# Tuning an antibody Fv against ribosomal protein L24

Target, ribosomal protein L24 from Agaricomycotina (residues written without a prefix): MSSPLSKELRSKHTTRSLPIRKDDEVLIVRGKYKGREGKVTQVYRKKWVIHVERVHVEKSNAATVPVGIHPSNVVITNLKLDSDRRAILERKGSKESAKTEKKESGDVEMVE

Starting Fv (heavy chain H: and light chain L:, each numbered sequentially): VH: EVQLLESGGGLVQPGGSLRLSCAASGFLTSFRSMNWVRQAPGKGLEWVSSIYSDDGSTYYADSVKGRFTISRDNSKNTLYLQMNSLRAEDTAVYYCAGDGFRPSKRVWGQGTTVTVSS VL: DIQMTQSPSSLSASVGDRVTITCRSSQRIEIWLNWYQQKPGKAPKLLIFVTRFLASGVPSRFRGSGSETDFTLTISGLQPEDSATYYCQQSHSLLPTFGGGTKVEIK

Backbone model:
């Protein structure tokens, strides 16, 4: 259950898509809710949908419920990183390129 | 919302050096990238340099490579641009800009003026 | 570096007119194009992101379209407050370059 990465993320990680996860940030690019941005609050693999924060419909009893969004209709703009996900990215990166385009770190040395 | 304020601009002779600062009211790491963008008098916007939060990687426009260095101090929430070997064509307003992880989040400072003149 | 070419460099139009600004990239950038509005003495303001989505508070008279290398900003029903310079910017690469700008003046 994968969604495409933004171009910046593709360039950084040398991969086009990843399995979508809770706490990833997405932009909805297709469908009724296109243009909405938010954090993924739930992933329902059996239903093949995700819920995105603040993307809801109001029921007739004034209650709100999350809308199911298909992963093909979103682009991942920020990745939730943990050890498992870093390992996936490393494996995918090594198949396409062993070297990142990192040049010089811009962090200031603490002792000057 | 994080606010950005540039400082360190001024008058400098050709060949001289100047260091610009950009103070953030929040964490620099709340942005995907921090950027310097300049605008010469009466001219358009020119991207100068970027630093990315995830790995600290830096990128430069060809016009400034080898002369300018972008850096940051995350503990002080401050972005820097060290400008060496300054030329008349570097005269511009220099903006600090933060690009958020959400494509809709773009934050700009008000700019600081650098004048390179004999 | 990806070069961004805007056209026209300037235009003059009346209130109520439809105005069209084009932006062409030297490489394919898919949909990763932004539009900025800048008024004199002010920092640029994000107008449209990812080709067509309006930034917060931007009126619906602004519309973005295009893909790959050719992009368009349209203002339908030009207003006096739309007098500004407009810049496209690609965010496809890690080197987020700008177009040369289009100055829009009100007659």
């Amino acid at each position: 259950m994968s969604s495409p990465l933004s171009k910046e993320l593709r360039s950084k990680h040398t991969t086009r898509s990843l399995p979508i996860r809770k706490d990833d940030e997405v932009l909805i690019v297709r469908g009724k809710y296109k243009g909405r941005e938010g954090k993924v609050t739930q992933v329902y693999r059996k239903k093949w949908v995700i819920h995105v924060e603040r993307v809801h419909v109001e029921k007739s009893n004034a209650a709100t419920v999350p809308v199911g969004i298909h992963p093909s209709n979103v682009v991942i703009t920020n990745l939730k990183l943990d050890s498992d996900r870093r390992a996936i990215l490393e494996r995918k990166g090594s198949k396409e390129s062993a070297k990142t385009e990192k040049k010089e770190s811009g962090d200031v040395e603490m002792v000057e | 919302e994080v606010q950005l304020l540039e400082s360190g601009g001024g008058l400098v002779q050709p060949g001289g050096s100047l260091r610009l600062s950009c103070a953030a009211s929040g964490f620099l790491t709340s942005f995907r990238s921090m950027n310097w963008v300049r605008q010469a008098p009466g001219k358009g916007l020119e991207w100068v340099s970027s630093i990315y939060s995830d790995d600290g990687s830096t990128y430069y426009a060809d016009s400034v490579k080898g002369r300018f260095t972008i850096s940051r101090d995350n503990s002080k929430n401050t972005l820097y641009l060290q400008m060496n070997s300054l030329r008349a064509e570097d005269t511009a307003v220099y903006y600090c800009a933060g690009d958020g992880f959400r494509p809709s989040k773009r934050v700009w400072g008000q700019g600081t003026t650098v004048t390179v003149s004999s | 570096d990806i070069q961004m070419t805007q056209s026209p460099s300037s235009l003059s139009a009346s209130v109520g007119d439809r105005v069209t600004i084009t932006c062409r990239s030297s490489q394919r950038i898919e949909i990763w194009l932004n539009w900025y509005q800048q008024k004199p003495g002010k920092a640029p303001k994000l107008l449209i992101f990812v080709t067509r989505f309006l930034a917060s508070g931007v009126p619906s008279r602004f519309r973005g379209s295009g893909s790959e290398t050719d992009f368009t900003l349209t203002i339908s029903g030009l207003q006096p407050e739309d007098s500004a310079t407009y810049y496209c910017q690609q965010s496809h690469s890690l080197l987020p370059t700008f177009g040369g700008g289009t100055k829009v003046e009100i007659k």

All structures and binding effects described here were computed, and none was measured.

## CDR-L3 and the target helix

Round 1 tried L:L94S in CDR-L3, which came out behind in the prediction. The leucine had rested against S11 and K12 on a target helix, whereas the serine variant could not be placed reliably. Lysine has a long hydrocarbon stem, and serine was probably too short and polar to cover it.

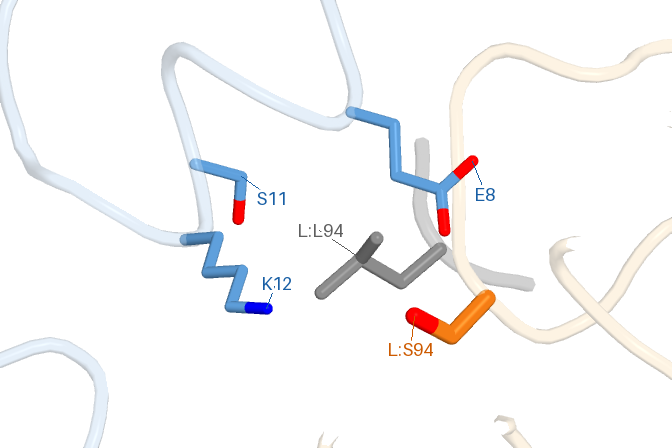
L:L94S beside target E8, S11 and K12, with the old side chain gray, the new one orange and target residues blue. The close-ups each come from a single predicted structure, whose polar contacts are dashed; some don't hold up in repeat predictions, and the text doesn't count them.

## The heavy-chain loops

Round 2, H:R102S in CDR-H3, brought a large predicted loss. The arginine had formed salt bridges with E25 and E53 while lying against E37, and with serine the binding mode became uncertain. Charge and bulk disappeared together, so this mutation alone could not show which mattered.

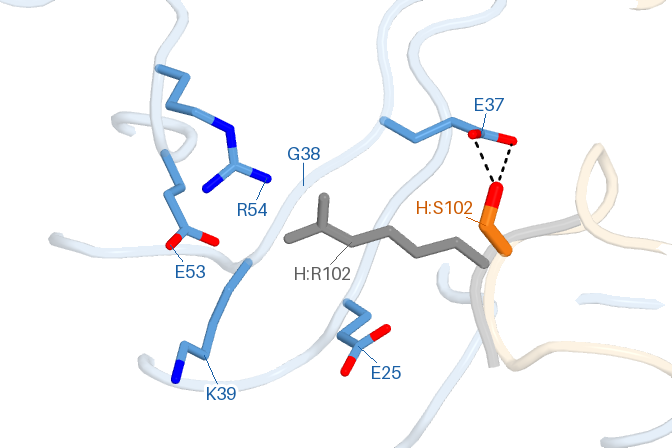
H:R102S with target E25, E37, G38, K39, E53 and R54.

In round 3, H:T58F in CDR-H2 gave a predicted gain and joined the parent, the best design so far. The threonine had made no consistent target contact, and the phenylalanine only grazed V108 near the target's C-terminus. The pose also moved, and so faint a contact did not really explain the gain.

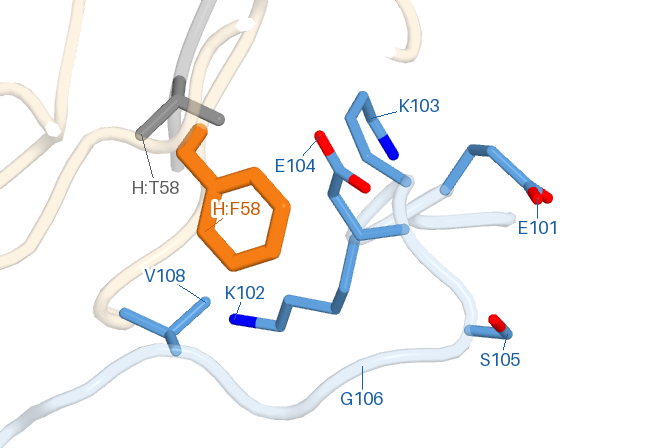
H:T58F with target residues E101 through G106 and V108.

Round 4 made H:P103G in CDR-H3 and came out far behind in the prediction. The proline had sat against T77 on a target strand, but the glycine variant had no trustworthy pose. Glycine offered no side chain to meet T77, and it may also have loosened the loop.

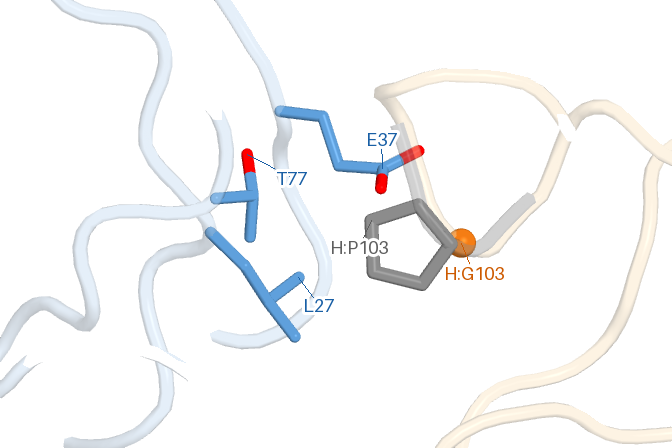
H:P103G with target L27, E37 and T77.

At the same position, round 5 tried H:P103L, a large predicted gain that was carried forward. Leucine kept the T77 contact and added a backbone hydrogen bond to E37, plausibly because it has the amide hydrogen that proline lacks. As the pose adjusted, H:Y52 picked up E8, while H:R32 lost both a contact with L9 and its hydrogen bond to the T77 backbone. Freeing the backbone while keeping a substantial nonpolar side chain seemed to outweigh those losses.

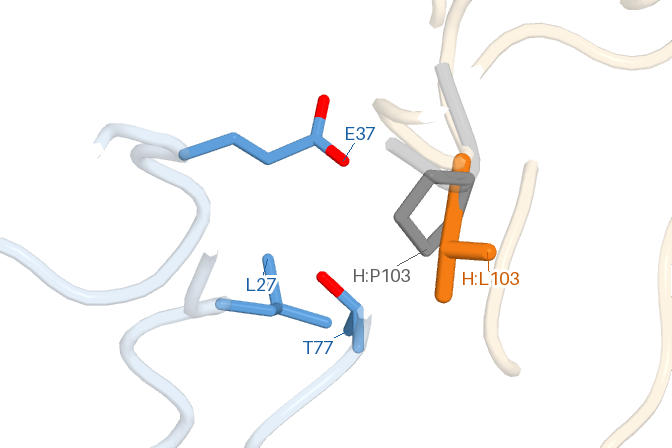
H:P103L with target L27, E37 and T77.

With H:S57P in CDR-H2, round 6 produced a large predicted loss. The serine had hydrogen-bonded to K12 and touched target K102, and the proline variant gave no dependable complex. Proline has no hydroxyl to offer the lysine, and its restricted backbone may have distorted a loop that also carried H:D54 and H:D55, both salt-bridged to K12.

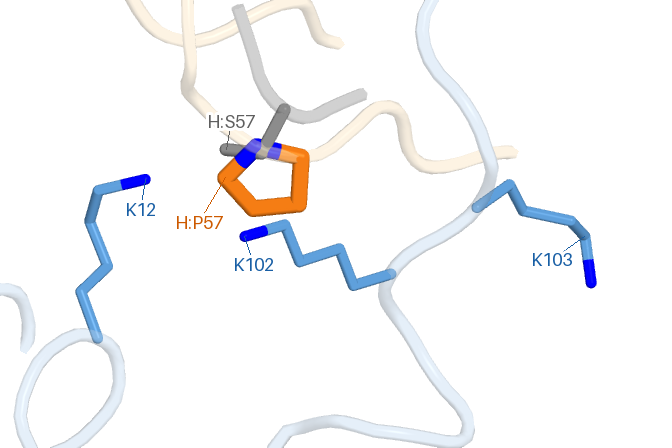
H:S57P overlaid on the parent's pose, with target K12, K102 and K103.

## CDR-L1 and CDR-L3

Round 7 put L:W32Y into CDR-L1, and the variant fell far behind in the prediction. The tryptophan had spanned S6, K7 and V75, linking the start of the helix to a strand. With tyrosine, the placement was unreliable. Aromatic character alone was apparently not enough, perhaps because the smaller ring could not cover the same surface.

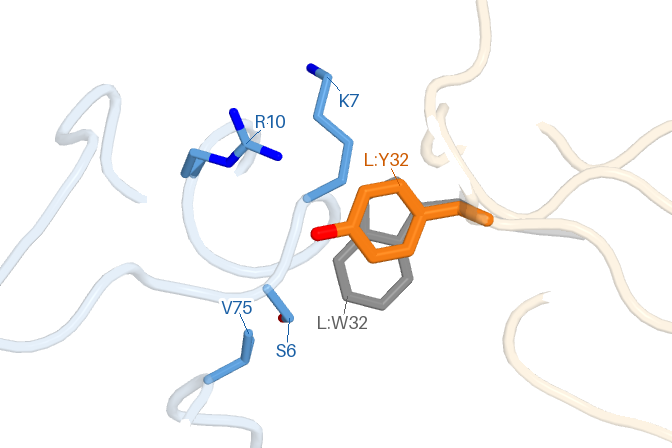
L:W32Y overlaid on the parent's pose, with target S6, K7, R10 and V75.

Round 8 tested L:L95P in CDR-L3 and registered a large predicted loss. Neither residue touched the target consistently, but the pose changed and the neighboring L:L94 came away from S11 and K12. The proline probably reshaped the loop. Like round 1, this suggested that the L:L94 contact mattered, and that a residue can support an interface without being part of it.

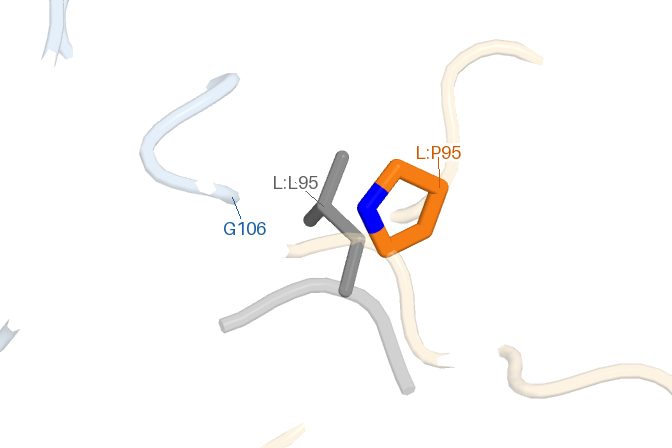
L:L95P near target G106, with the parent overlaid on the new pose.

In round 9, L:H92Y in the same loop came out ahead in the prediction and became part of the parent. Histidine and tyrosine both lay against K7, although the pose moved. The larger ring may have suited the lysine's stem better, but no new contact appeared to confirm that.

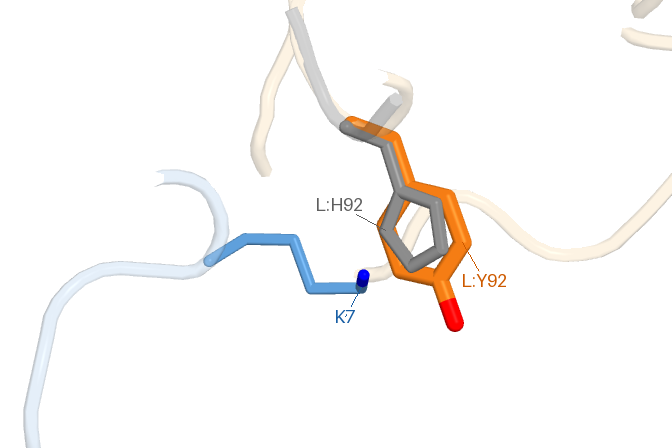
L:H92Y with target K7.

## CDR-H3 against the strands

Round 10, H:F101L, finished level with the parent in the prediction and was not kept. The phenylalanine had leaned on N78, while leucine only brushed T77 and N78. Since a lighter contact carried no clear cost, the ring did not seem essential here.

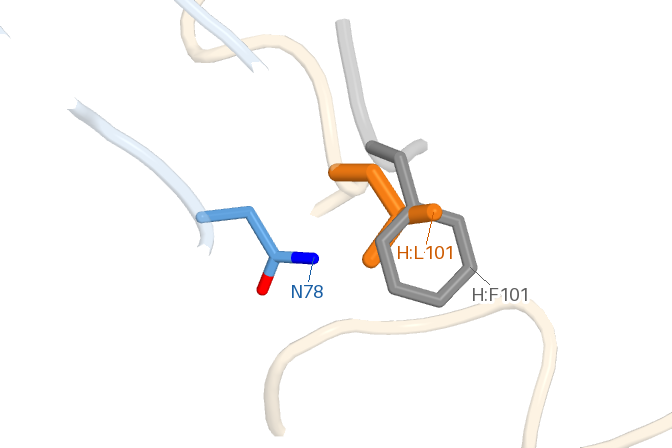
H:F101L with target N78.

Round 11 made the reversion H:L103P, a predicted loss. Proline still met T77, and H:R32 recovered its hydrogen bond to the T77 backbone, but the backbone hydrogen bond to E37 was gone. This agreed with round 5: leucine was preferred both before and after L:H92Y entered the parent.

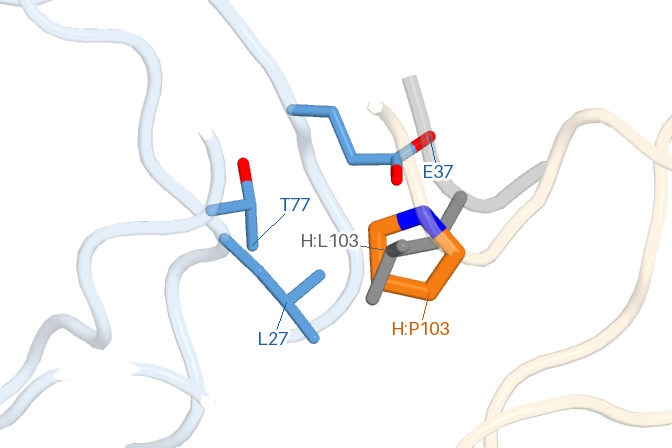
H:L103P with target L27, E37 and T77.

## CDR-L2 and CDR-H2

For round 12, L:R52I in CDR-L2 left the prediction essentially unchanged, so the arginine stayed. It had hydrogen-bonded to the backbone of V29 in a target loop, whereas isoleucine found no steady partner in a shifted pose. That bond apparently contributed little on balance, as can happen when water offers an equally good partner.

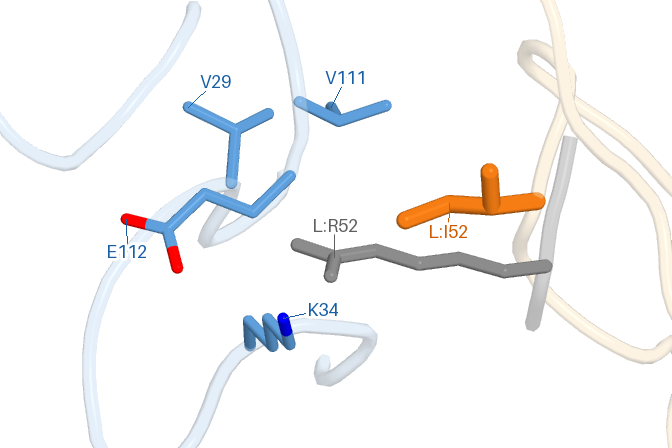
L:R52I with target V29, K34, V111 and E112.

Round 13 introduced H:Y52F in CDR-H2, with neither a predicted gain nor a loss, and the parent was retained. Despite a change in pose, phenylalanine lay against E8 and K12 just as tyrosine had. The hydroxyl therefore looked dispensable, with the ring supplying the contact.

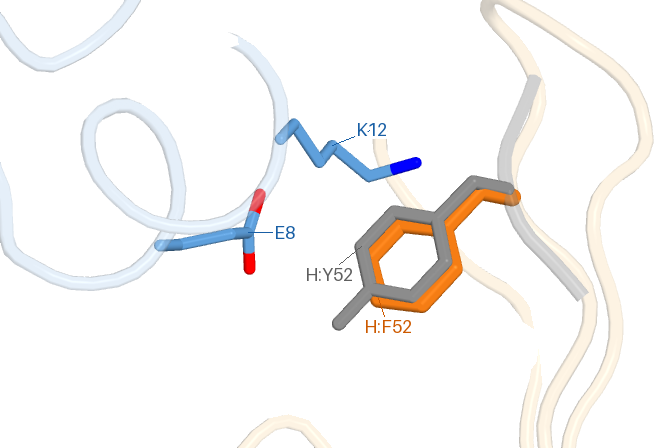
H:Y52F with target E8 and K12.

## CDR-H3 around E37

Round 14 tried H:R102Y, which roughly tied with the parent in the prediction and was not adopted. The salt bridges to E25 and E53 were lost, but so was the arginine's uncomfortable proximity to the positively charged R54. Tyrosine instead lay across E25, E37 and G38. Read alongside the serine of round 2, this suggested that the site needed a large side chain to cover it, and that a positive charge was optional.

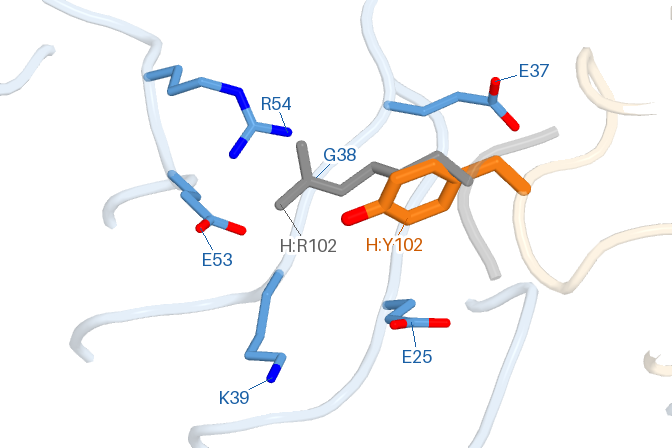
H:R102Y with target E25, E37, G38, K39, E53 and R54.

Round 15, H:L103A, led to a large predicted loss. Alanine preserved the backbone hydrogen bond to E37 but no longer reached T77. The pose shifted, separating H:Y52 from E8 and L:F49 from E37. The hydrogen bond alone was thus apparently insufficient. Glycine and alanine seemed too small, proline reached T77 without making the bond, and only leucine did both.

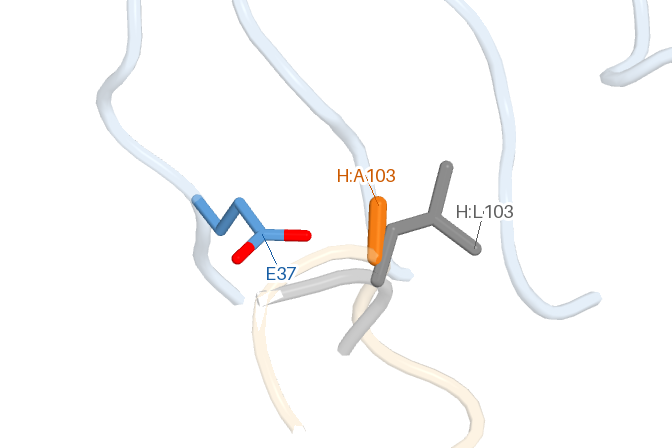
H:L103A with target E37, the parent overlaid on the new pose.

## The resulting Fv

The best design overall was the one from round 9, carrying H:T58F, H:P103L and L:H92Y. It came out far ahead of the start in the prediction, and its interface was modelled with confidence.

Final sequence: VH: EVQLLESGGGLVQPGGSLRLSCAASGFLTSFRSMNWVRQAPGKGLEWVSSIYSDDGSFYYADSVKGRFTISRDNSKNTLYLQMNSLRAEDTAVYYCAGDGFRLSKRVWGQGTTVTVSS VL: DIQMTQSPSSLSASVGDRVTITCRSSQRIEIWLNWYQQKPGKAPKLLIFVTRFLASGVPSRFRGSGSETDFTLTISGLQPEDSATYYCQQSYSLLPTFGGGTKVEIK

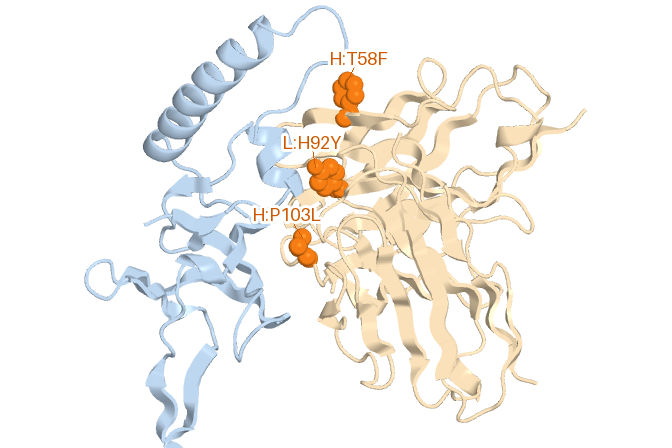
The whole final complex, with the target pale blue, the binder pale orange and side chains that differ from the start shown as orange spheres.

## What the target wanted from a binder

On the strands, the predictions favored a large residue at H:102, either arginine or tyrosine, over E25 and E37. Beside it, they favored leucine at H:103, with enough nonpolar bulk to reach T77 and a backbone free to bond with E37.

Around the helix, they favored tryptophan at L:32 across S6, K7 and V75, tyrosine at L:92 against K7, and leucine at L:94 against S11 and K12. Serine at H:57, hydrogen-bonded to K12, was preferred to proline, and either tyrosine or phenylalanine served at H:52. Phenylalanine at H:58 was also favored, although it had no steady contact in the final model.

The salt bridges from H:R32 to E8, H:D54 and H:D55 to K12, and L:E30 to R10 persisted but were never tested by mutation. The same went for the H:S104 bonds to E37 and the cluster of L:F49, L:V50 and L:F53 around L27.

H:101 and L:52 each tolerated an aliphatic replacement. The changes the predictions argued against were smaller side chains at H:102, H:103, L:32 and L:94, and proline at H:57, H:103 or L:95.